A patch of short helices and adjoining loops poses a mixed chemical problem: a binder has to cover exposed leucine, isoleucine and proline while satisfying the charged side chains and backbone groups between them. Such was the site on the cation tolerance protein CutA from Pseudomonadota, the target of a 116-residue nanobody. All structures and effects on binding were computed by a model rather than measured.

Target sequence: MNEDSQYLLVLTTCPGSITAKQIAQDLVANGHAACVNIFPGVHSYFKWGNKVDFKDEYLLVIKTTRKRYSNVEKTILSLHPYELPEIIAVPISNGLEGYLNWIDQVTN

Starting nanobody: QLQLVESGGGLVQAGGSLRLSCTASGSAYKMGWFRQGPGKEREFVAVIFWADGRTYYVDSVKGRFTISRDNAKNTLYLQMNSLKSEDTAVYYCAAARRENSPYGYWGKGTRVTVSS

Computed backbone of the complex, before any changes:
């Protein structure tokens, strides 16, 4: 893992657009994320017990910082109806300097 | 192990009020209300954090609904005013016992029907 990056993409999936919008709005309004992209039409396949199962979901891509990761996680856990929501982070290895500076400014 | 029992649902006319209760058998870090309308996903309504009393509401209920608690009775409340037909749903009480946990405890729900 690239532990030196201060910028993160956090990924979570939601059961529908209402949950996705609630999370996105809360994260941006409270300065925990700079931007949240919501992707509809996600078909999630996974193993549950001894069989393959699937769900139709929405994917959130959350642009934020390491400083704010715990706030992002807490927000998702407060609003998400799943007993085990997907919450994972990927370091942003490179980005346009002005865009990364903007992320810092709005999540300060 | 943590048991949640909702009460207070019923039939009410639009513009009316209703108060939901949820009695918990033990302590929780946070407790909240979710609802599920006919043919819809279960959606977040409101949460209260037990220690400090911080609250959050979904935008569609702000100014109309108030979440509160009675620590002595281990009871969560949802005061619902100015009810609309779109508030018709089964309302579920939910709890998490630790900060970094999802809602792992759920009541069976109480039905609220708002007639026009």
């Amino acid at each position: 893992m690239n532990e030196d990056s201060q910028y993160l993409l956090v990924l979570t999936t939601c059961p529908g657009s209402i949950t996705a919008k609630q999370i996105a709005q809360d994260l941006v309004a409270n300065g925990h994320a700079a931007c949240v992209n919501i992707f509809p039409g996600v078909h999630s396949y996974f193993k549950w017990g001894n069989k393959v199962d699937f769900k139709d979901e929405y994917l959130l891509v959350i642009k934020t910082t390491r400083k704010r990761y715990s706030n992002v996680e807490k927000t998702i856990l407060s609003l998400h109806p799943y007993e085990l929501p997907e919450i994972i982070a990927v370091p942003i290895s490179n980005g346009l300097e002005g865009y990364l500076n903007w992320i810092d400014q709005v999540t300060n | 192990q943590l048991q949640l029992v909702e009460s207070g649902g019923g039939l009410v006319q639009a513009g009316g009020s209703l108060r939901l209760s949820c009695t918990a058998s033990g302590s929780a870090y946070k407790m909240g209300w979710f609802r599920q309308g006919p043919g819809k996903e279960r959606e977040f309504v409101a949460v209260i954090f037990w220690a400090d009393g911080r609250t959050y509401y979904v935008d569609s209920v702000k100014g109309r609904f108030t979440i509160s608690r009675d620590n002595a009775k281990n009871t969560l409340y949802l005061q619902m005013n100015s009810l609309k037909s779109e508030d018709t749903a089964v309302y579920y009480c939910a709890a998490a016992r630790r900060e970094n946990s999802p809602y792992g405890y759920w009541g069976k729900g109480t039905r609220v029907t708002v007639s026009s």

Numbering ran sequentially along each chain, without an antibody scheme. Every variant was made from, and compared with, the best design so far, called the reference.

In the starting reference, nanobody E41 lay against target P15, G16 and I18, hydrogen bonding to the backbone there and to T19, while nanobody E43 also touched I18. Nanobody F44, V58 and D59 met the target helix at Q22 and Q25, and F44 and F34 covered target L79, H80 and P81. Nanobody K30 and the CDR3 loop residues E99, P102 and Y103 engaged the target between K74 and P85.

For K30→E, the model expected binding to fall steeply. The lysine had donated a hydrogen bond to the backbone of target L77, whereas the variant could not be placed reliably. Glutamate cannot donate that bond, and its negative charge probably suited a carbonyl oxygen poorly.

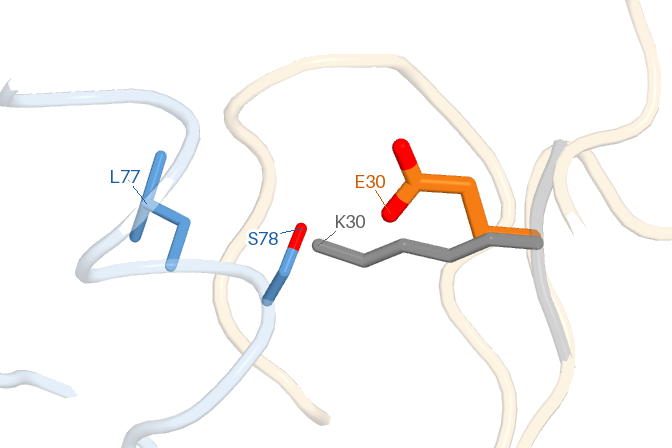
K30→E laid onto the reference pose near target L77 and S78, with the old side chain gray, the new one orange and target residues blue. These views use one predicted model apiece and draw its polar contacts as dashes; the text goes by what most predictions agree on, which may be fewer bonds.

The predicted outcome of K30→Y was a greatly destabilized complex, with no dependable pose. Tyrosine can donate a hydrogen bond, but its rigid, neutral ring may have been unable to reach the target L77 backbone as the flexible, charged lysine had.

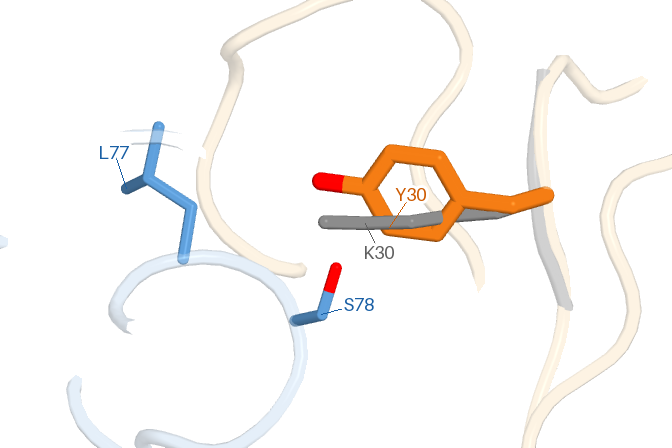
K30→Y laid onto the reference pose near target L77 and S78.

Following N100→L, the nanobody was predicted to bind less tightly. The asparagine had only grazed target E73, K74 and L77, and the leucine's position was uncertain, so the contacts did not explain the loss.

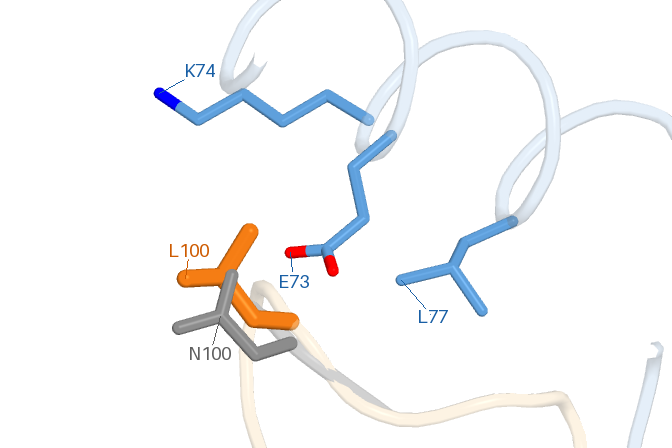
N100→L beside target E73, K74 and L77.

What E99→L + P102→L + Y103→D did to modelled binding was reduce it sharply. In the reference, E99 formed a salt bridge with target K74, P102 rested on target L77, E83 and P85, and Y103 lay against target S78 and hydrogen bonded to its backbone. No clear arrangement replaced these contacts, and the damage could not be assigned to one substitution.

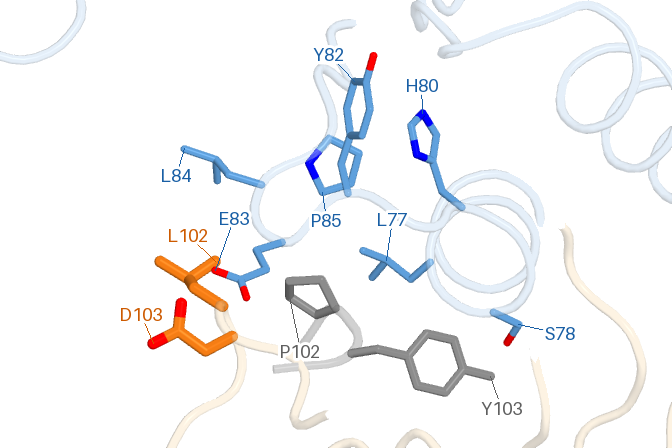
P102→L and Y103→D overlaid on the reference pose, with target L77, S78, E83 and P85.

A28→S + K30→Y + N100→T was predicted to render the nanobody far less potent at binding. A28 had made no lasting contact and N100 only marginal ones, and the variant's pose was unresolved. Since K30→Y had been very harmful alone, it could have accounted for the result, which said little about its companions.

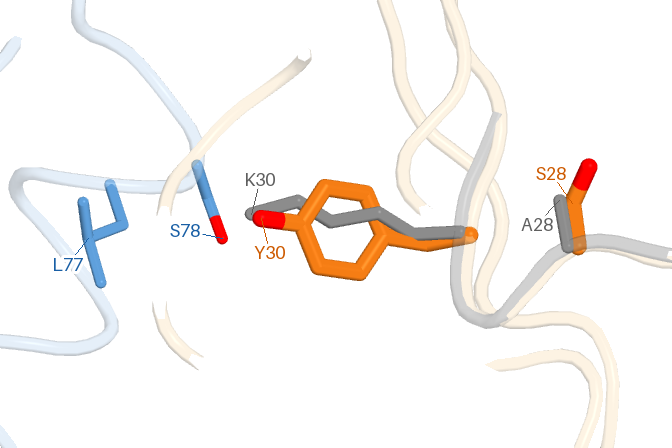
K30→Y and A28→S overlaid on the reference pose, with target L77 and S78.

For N100→S + S101→M + Y103→R, the model expected binding to fall. N100 and S101 had merely brushed target L77, so the clearest interaction at stake was that of Y103 with target S78. With three changes and no trustworthy pose, this remained a suspicion.

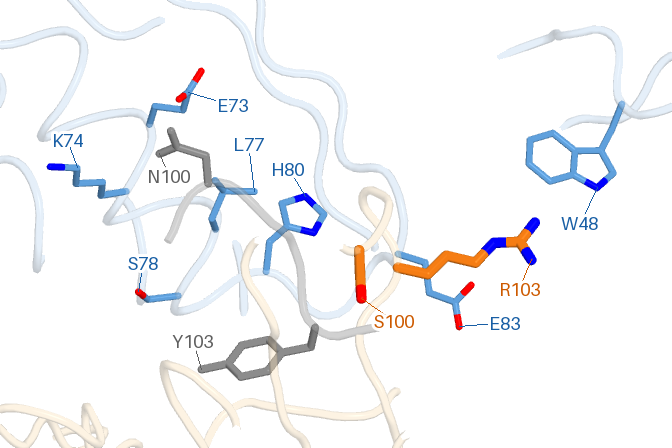
Y103→R and N100→S laid onto the reference pose near target K74, L77 and S78.

The computed outcome of F49→I was a less stable complex. The phenylalanine had scarcely reached target S78, and the isoleucine could not be located with confidence. So faint a contact did not explain the decline, though the ring may have supported neighbouring nanobody residues.

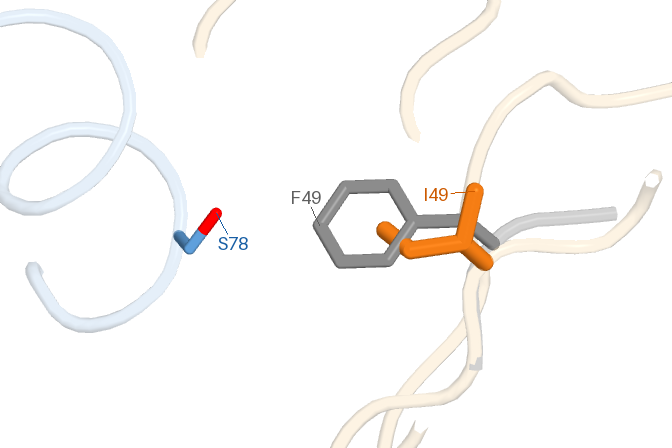
F49→I beside target S78.

Following F49→T + N100→V + Y103→T, the nanobody was expected to bind much less tightly, and its placement became uncertain. Two aromatic rings gave way to short, branched side chains. Threonine was probably too short to reproduce the bond from Y103 to target S78, but the lightly contacting positions 49 and 100 had also proved sensitive on their own.

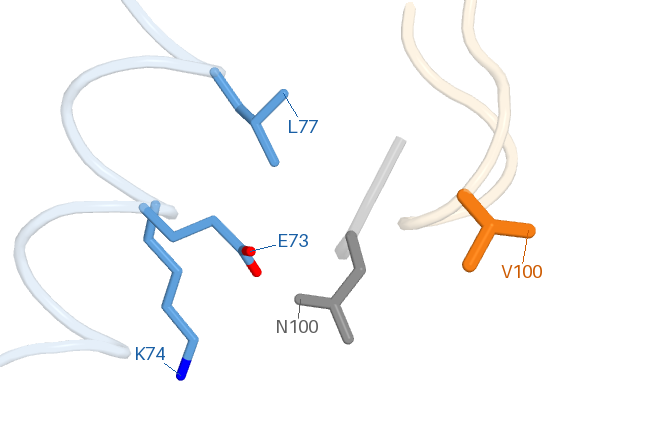
N100→V overlaid on the reference pose, with target E73, K74 and L77.

What E99→G did to predicted binding was reduce it severely. Glycine removed both the salt bridge and the packing against target K74, and no reliable pose emerged. It may also have loosened CDR3, so lost charge was not the only possible cause.

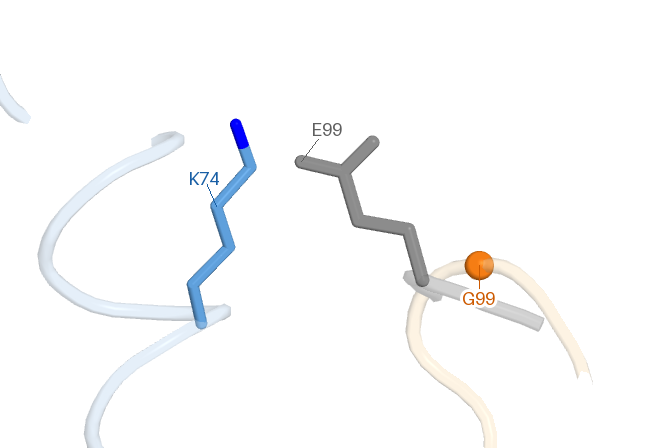
E99→G laid onto the reference pose near target K74.

Y103→F, by the model's estimate, rendered the nanobody far less potent at binding. Phenylalanine kept the ring that had leaned on target S78 but lacked the hydroxyl that bonded to its backbone. Although the new geometry was unsettled, such a loss from removing one oxygen suggested that this hydrogen bond mattered.

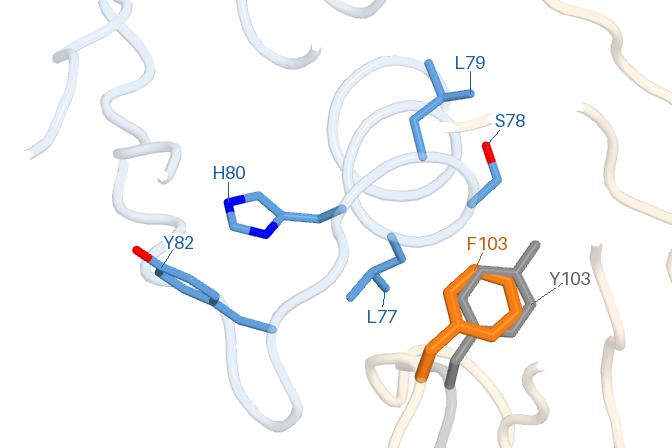
Y103→F among target L77, S78, L79, H80 and Y82.

For P102→R, the model expected binding to drop sharply. The compact proline had fitted against target L77, E83 and P85, while the arginine variant found no convincing fit. Its bulk probably outweighed any attraction to target E83.

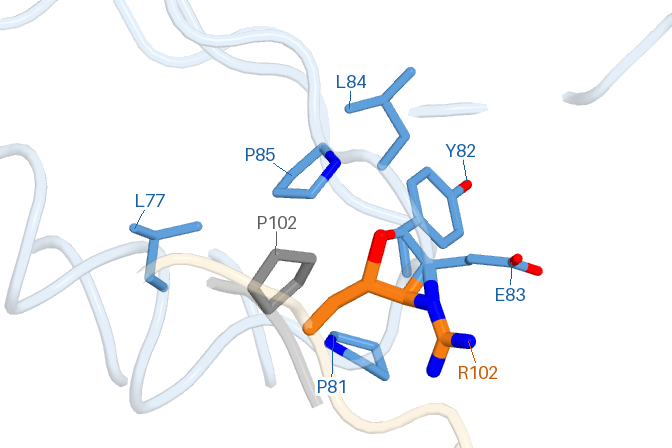
P102→R near target L77, E83 and P85.

The predicted outcome of F49→Y + Y56→F + Y103→T was a much less stable complex of uncertain geometry. F49 had sat at the fringe of target S78, and Y56 at the fringe of target D26 and N30. Losing the Y103 hydrogen bond was again a plausible cause, though it was not isolated here.

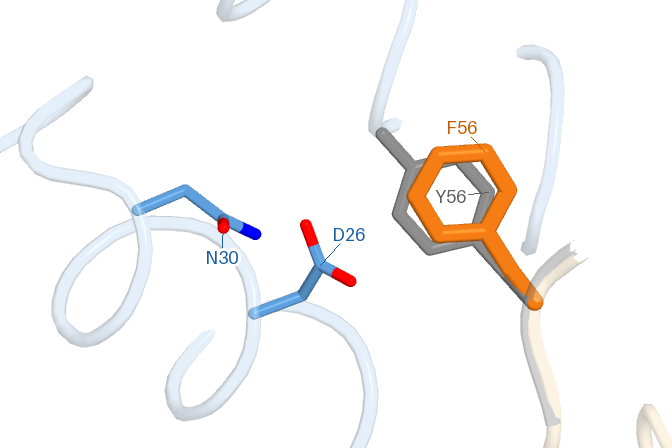
Y56→F overlaid on the reference pose, with target D26 and N30.

Following F49→Y + R54→Y + S101→G, the nanobody was predicted to bind less tightly. R54 had no consistent target partner, and F49 and S101 had only skimmed target S78 and L77, respectively. Neither these contacts nor the poorly defined new pose offered an explanation.

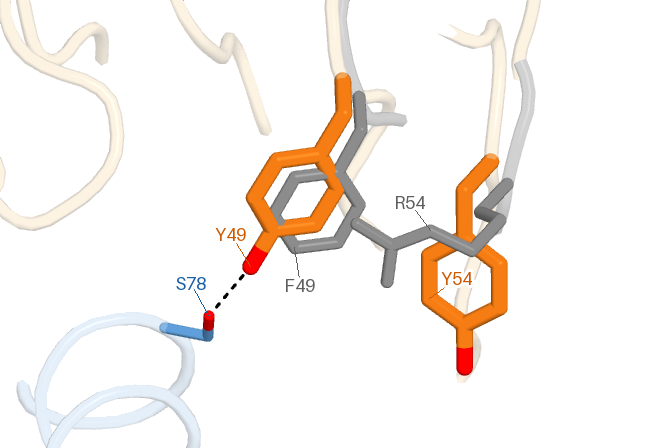
F49→Y and R54→Y, shown with target S78.

What Y103→R did to computed binding was reduce it. The tyrosine's contacts with target S78 had no clear replacement, yet the penalty was milder than with phenylalanine. Arginine can donate hydrogen bonds, which might have compensated in part.

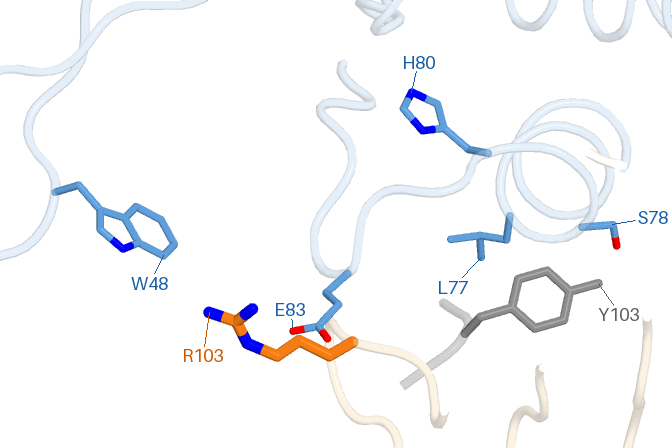
Y103→R laid onto the reference pose near target L77, S78, H80 and E83.

E99→D was expected to leave the nanobody less potent at binding. Aspartate kept the charge that had paired with target K74, on a side chain one carbon shorter. The pose was doubtful, but a smaller loss than with glycine suggested that it preserved some of glutamate's role, whether at the target or within the loop.

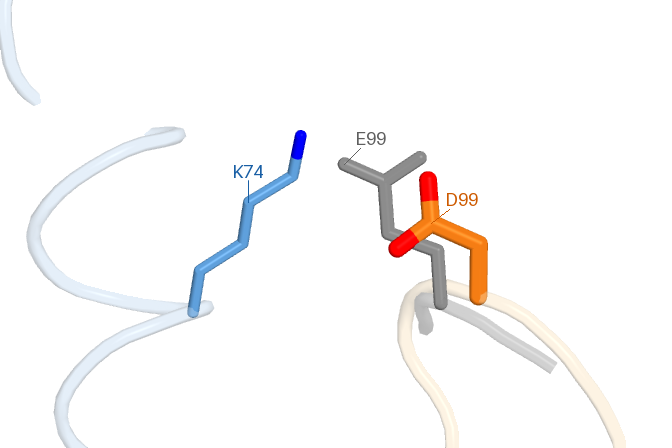
E99→D beside target K74.

For K30→R, the model expected binding to rise. Arginine retained the hydrogen bond to the backbone of target L77 and added packing against that residue. Unlike glutamate or tyrosine, it remained a flexible, positive donor, and its broad guanidinium group probably offered more contact surface than lysine's amine. This variant became the reference.

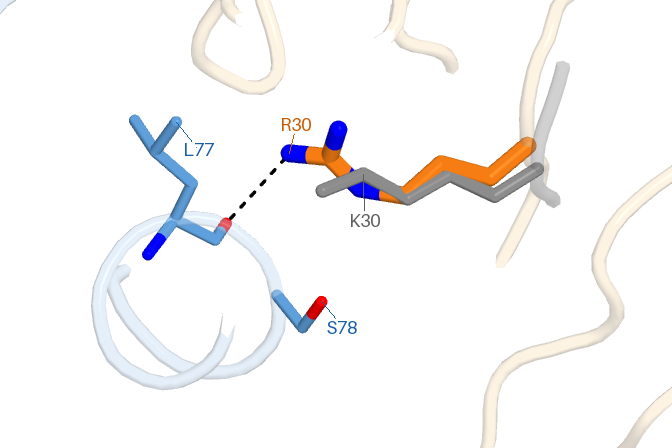
K30→R beside target L77 and S78.

The modelled outcome of P102→Y, made on the new reference, was a strongly destabilized complex. Proline's fit against target L77, E83 and P85 gave way to an unreliable pose. As with arginine at this position, the likely difficulty was too large a side chain so close to the target loop.

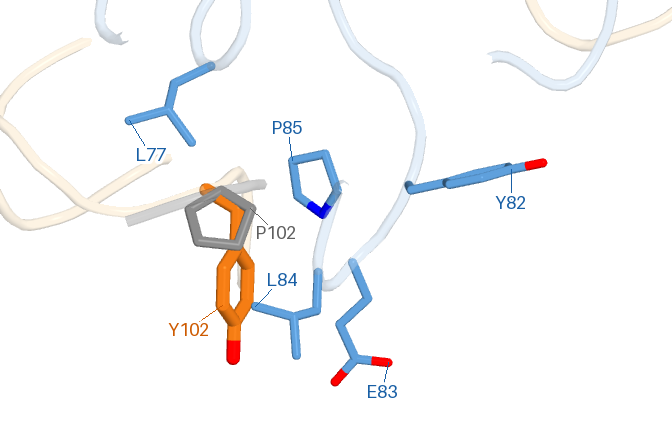
P102→Y near target L77, Y82, E83 and P85.

Following Y56→R + S101→V + Y103→S, the nanobody was predicted to bind far less tightly. In the reference carrying R30, Y56 hydrogen bonded to target D26 and lay against D26 and L79, while S101 still hardly met target L77. The variant thus removed two bonded tyrosines and could not be positioned with confidence; either loss might have contributed.

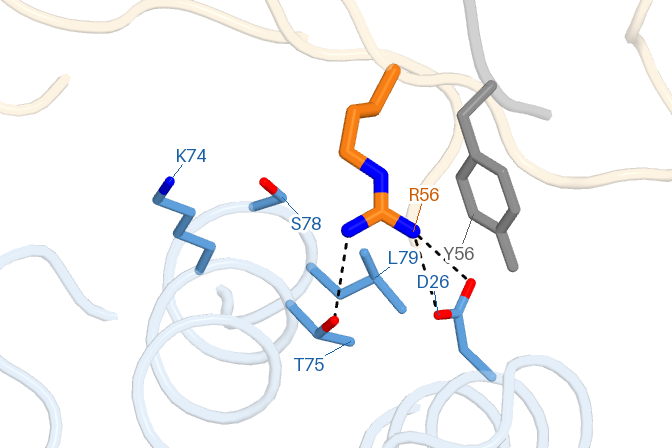
Y56→R near target D26, S78 and L79.

R54→T + N100→T + P102→G was predicted to render the nanobody far more potent at binding, and the variant became the reference. In place of proline's packing, G102 formed a backbone-to-backbone hydrogen bond with target E83, and Y103 gained another with target Y82. Proline has no amide hydrogen and restricts the chain, so glycine plausibly let the two backbones approach and pair.

Like the arginine before it, T54 made no persistent contact, and T100 only brushed target L77. The contacts therefore pointed to P102→G, but no variant isolated it. Meanwhile F49 came to rest on target K74 and E99 lost its salt bridge to that lysine, so an interaction that had seemed important earlier was apparently dispensable in this arrangement.

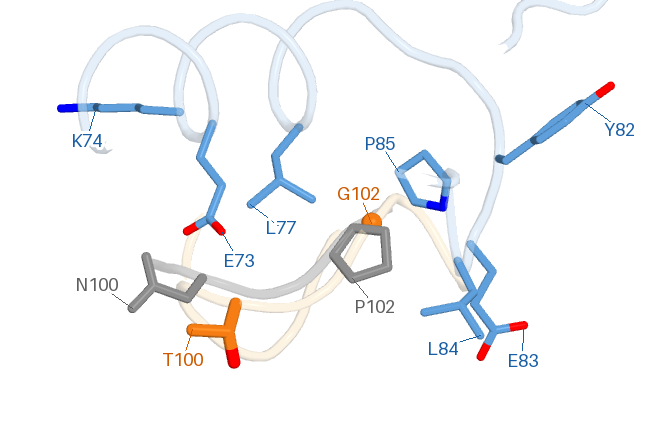
P102→G and N100→T near target K74, L77, Y82, E83 and P85.

The best design overall carried K30→R + R54→T + N100→T + P102→G and was predicted to bind far better than the start, with a confidently modelled interface.

Final nanobody: QLQLVESGGGLVQAGGSLRLSCTASGSAYRMGWFRQGPGKEREFVAVIFWADGTTYYVDSVKGRFTISRDNAKNTLYLQMNSLKSEDTAVYYCAAARRETSGYGYWGKGTRVTVSS

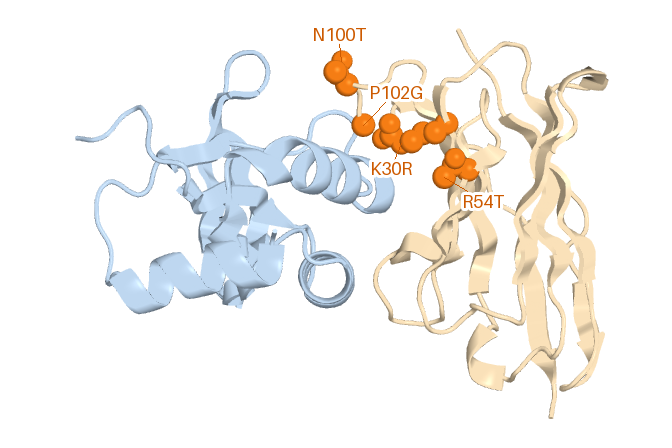
The whole final complex, with the target pale blue, the nanobody pale orange and the side chains that differ from the start as orange spheres.

The predictions favored a binder that satisfied this target's exposed backbone. That meant a long, positive donor at position 30, preferably arginine, for target L77, and tyrosine at 103 for target S78. It also meant glycine at 102, tested only alongside T54 and T100, in a loop that paired with the backbone of target Y82 and E83. Nanobody E41, never varied, bonded to the target backbone from S17 to T19.

Around these bonds, the favored design supplied aromatic cover: F34, F44 and W106 over the target stretch from S78 to P81, F49 on target K74, and Y56 on target D26 and L79. Nanobody E43 and V58 added packing on target I18 and Q22, respectively. The predictions disfavored glutamate or tyrosine at 30, bulky side chains at 102 and replacement of Y103, even by phenylalanine. In the starting design they also penalized shortening E99, isoleucine at 49 and leucine at 100, so even lightly contacting positions could not be assumed free to change.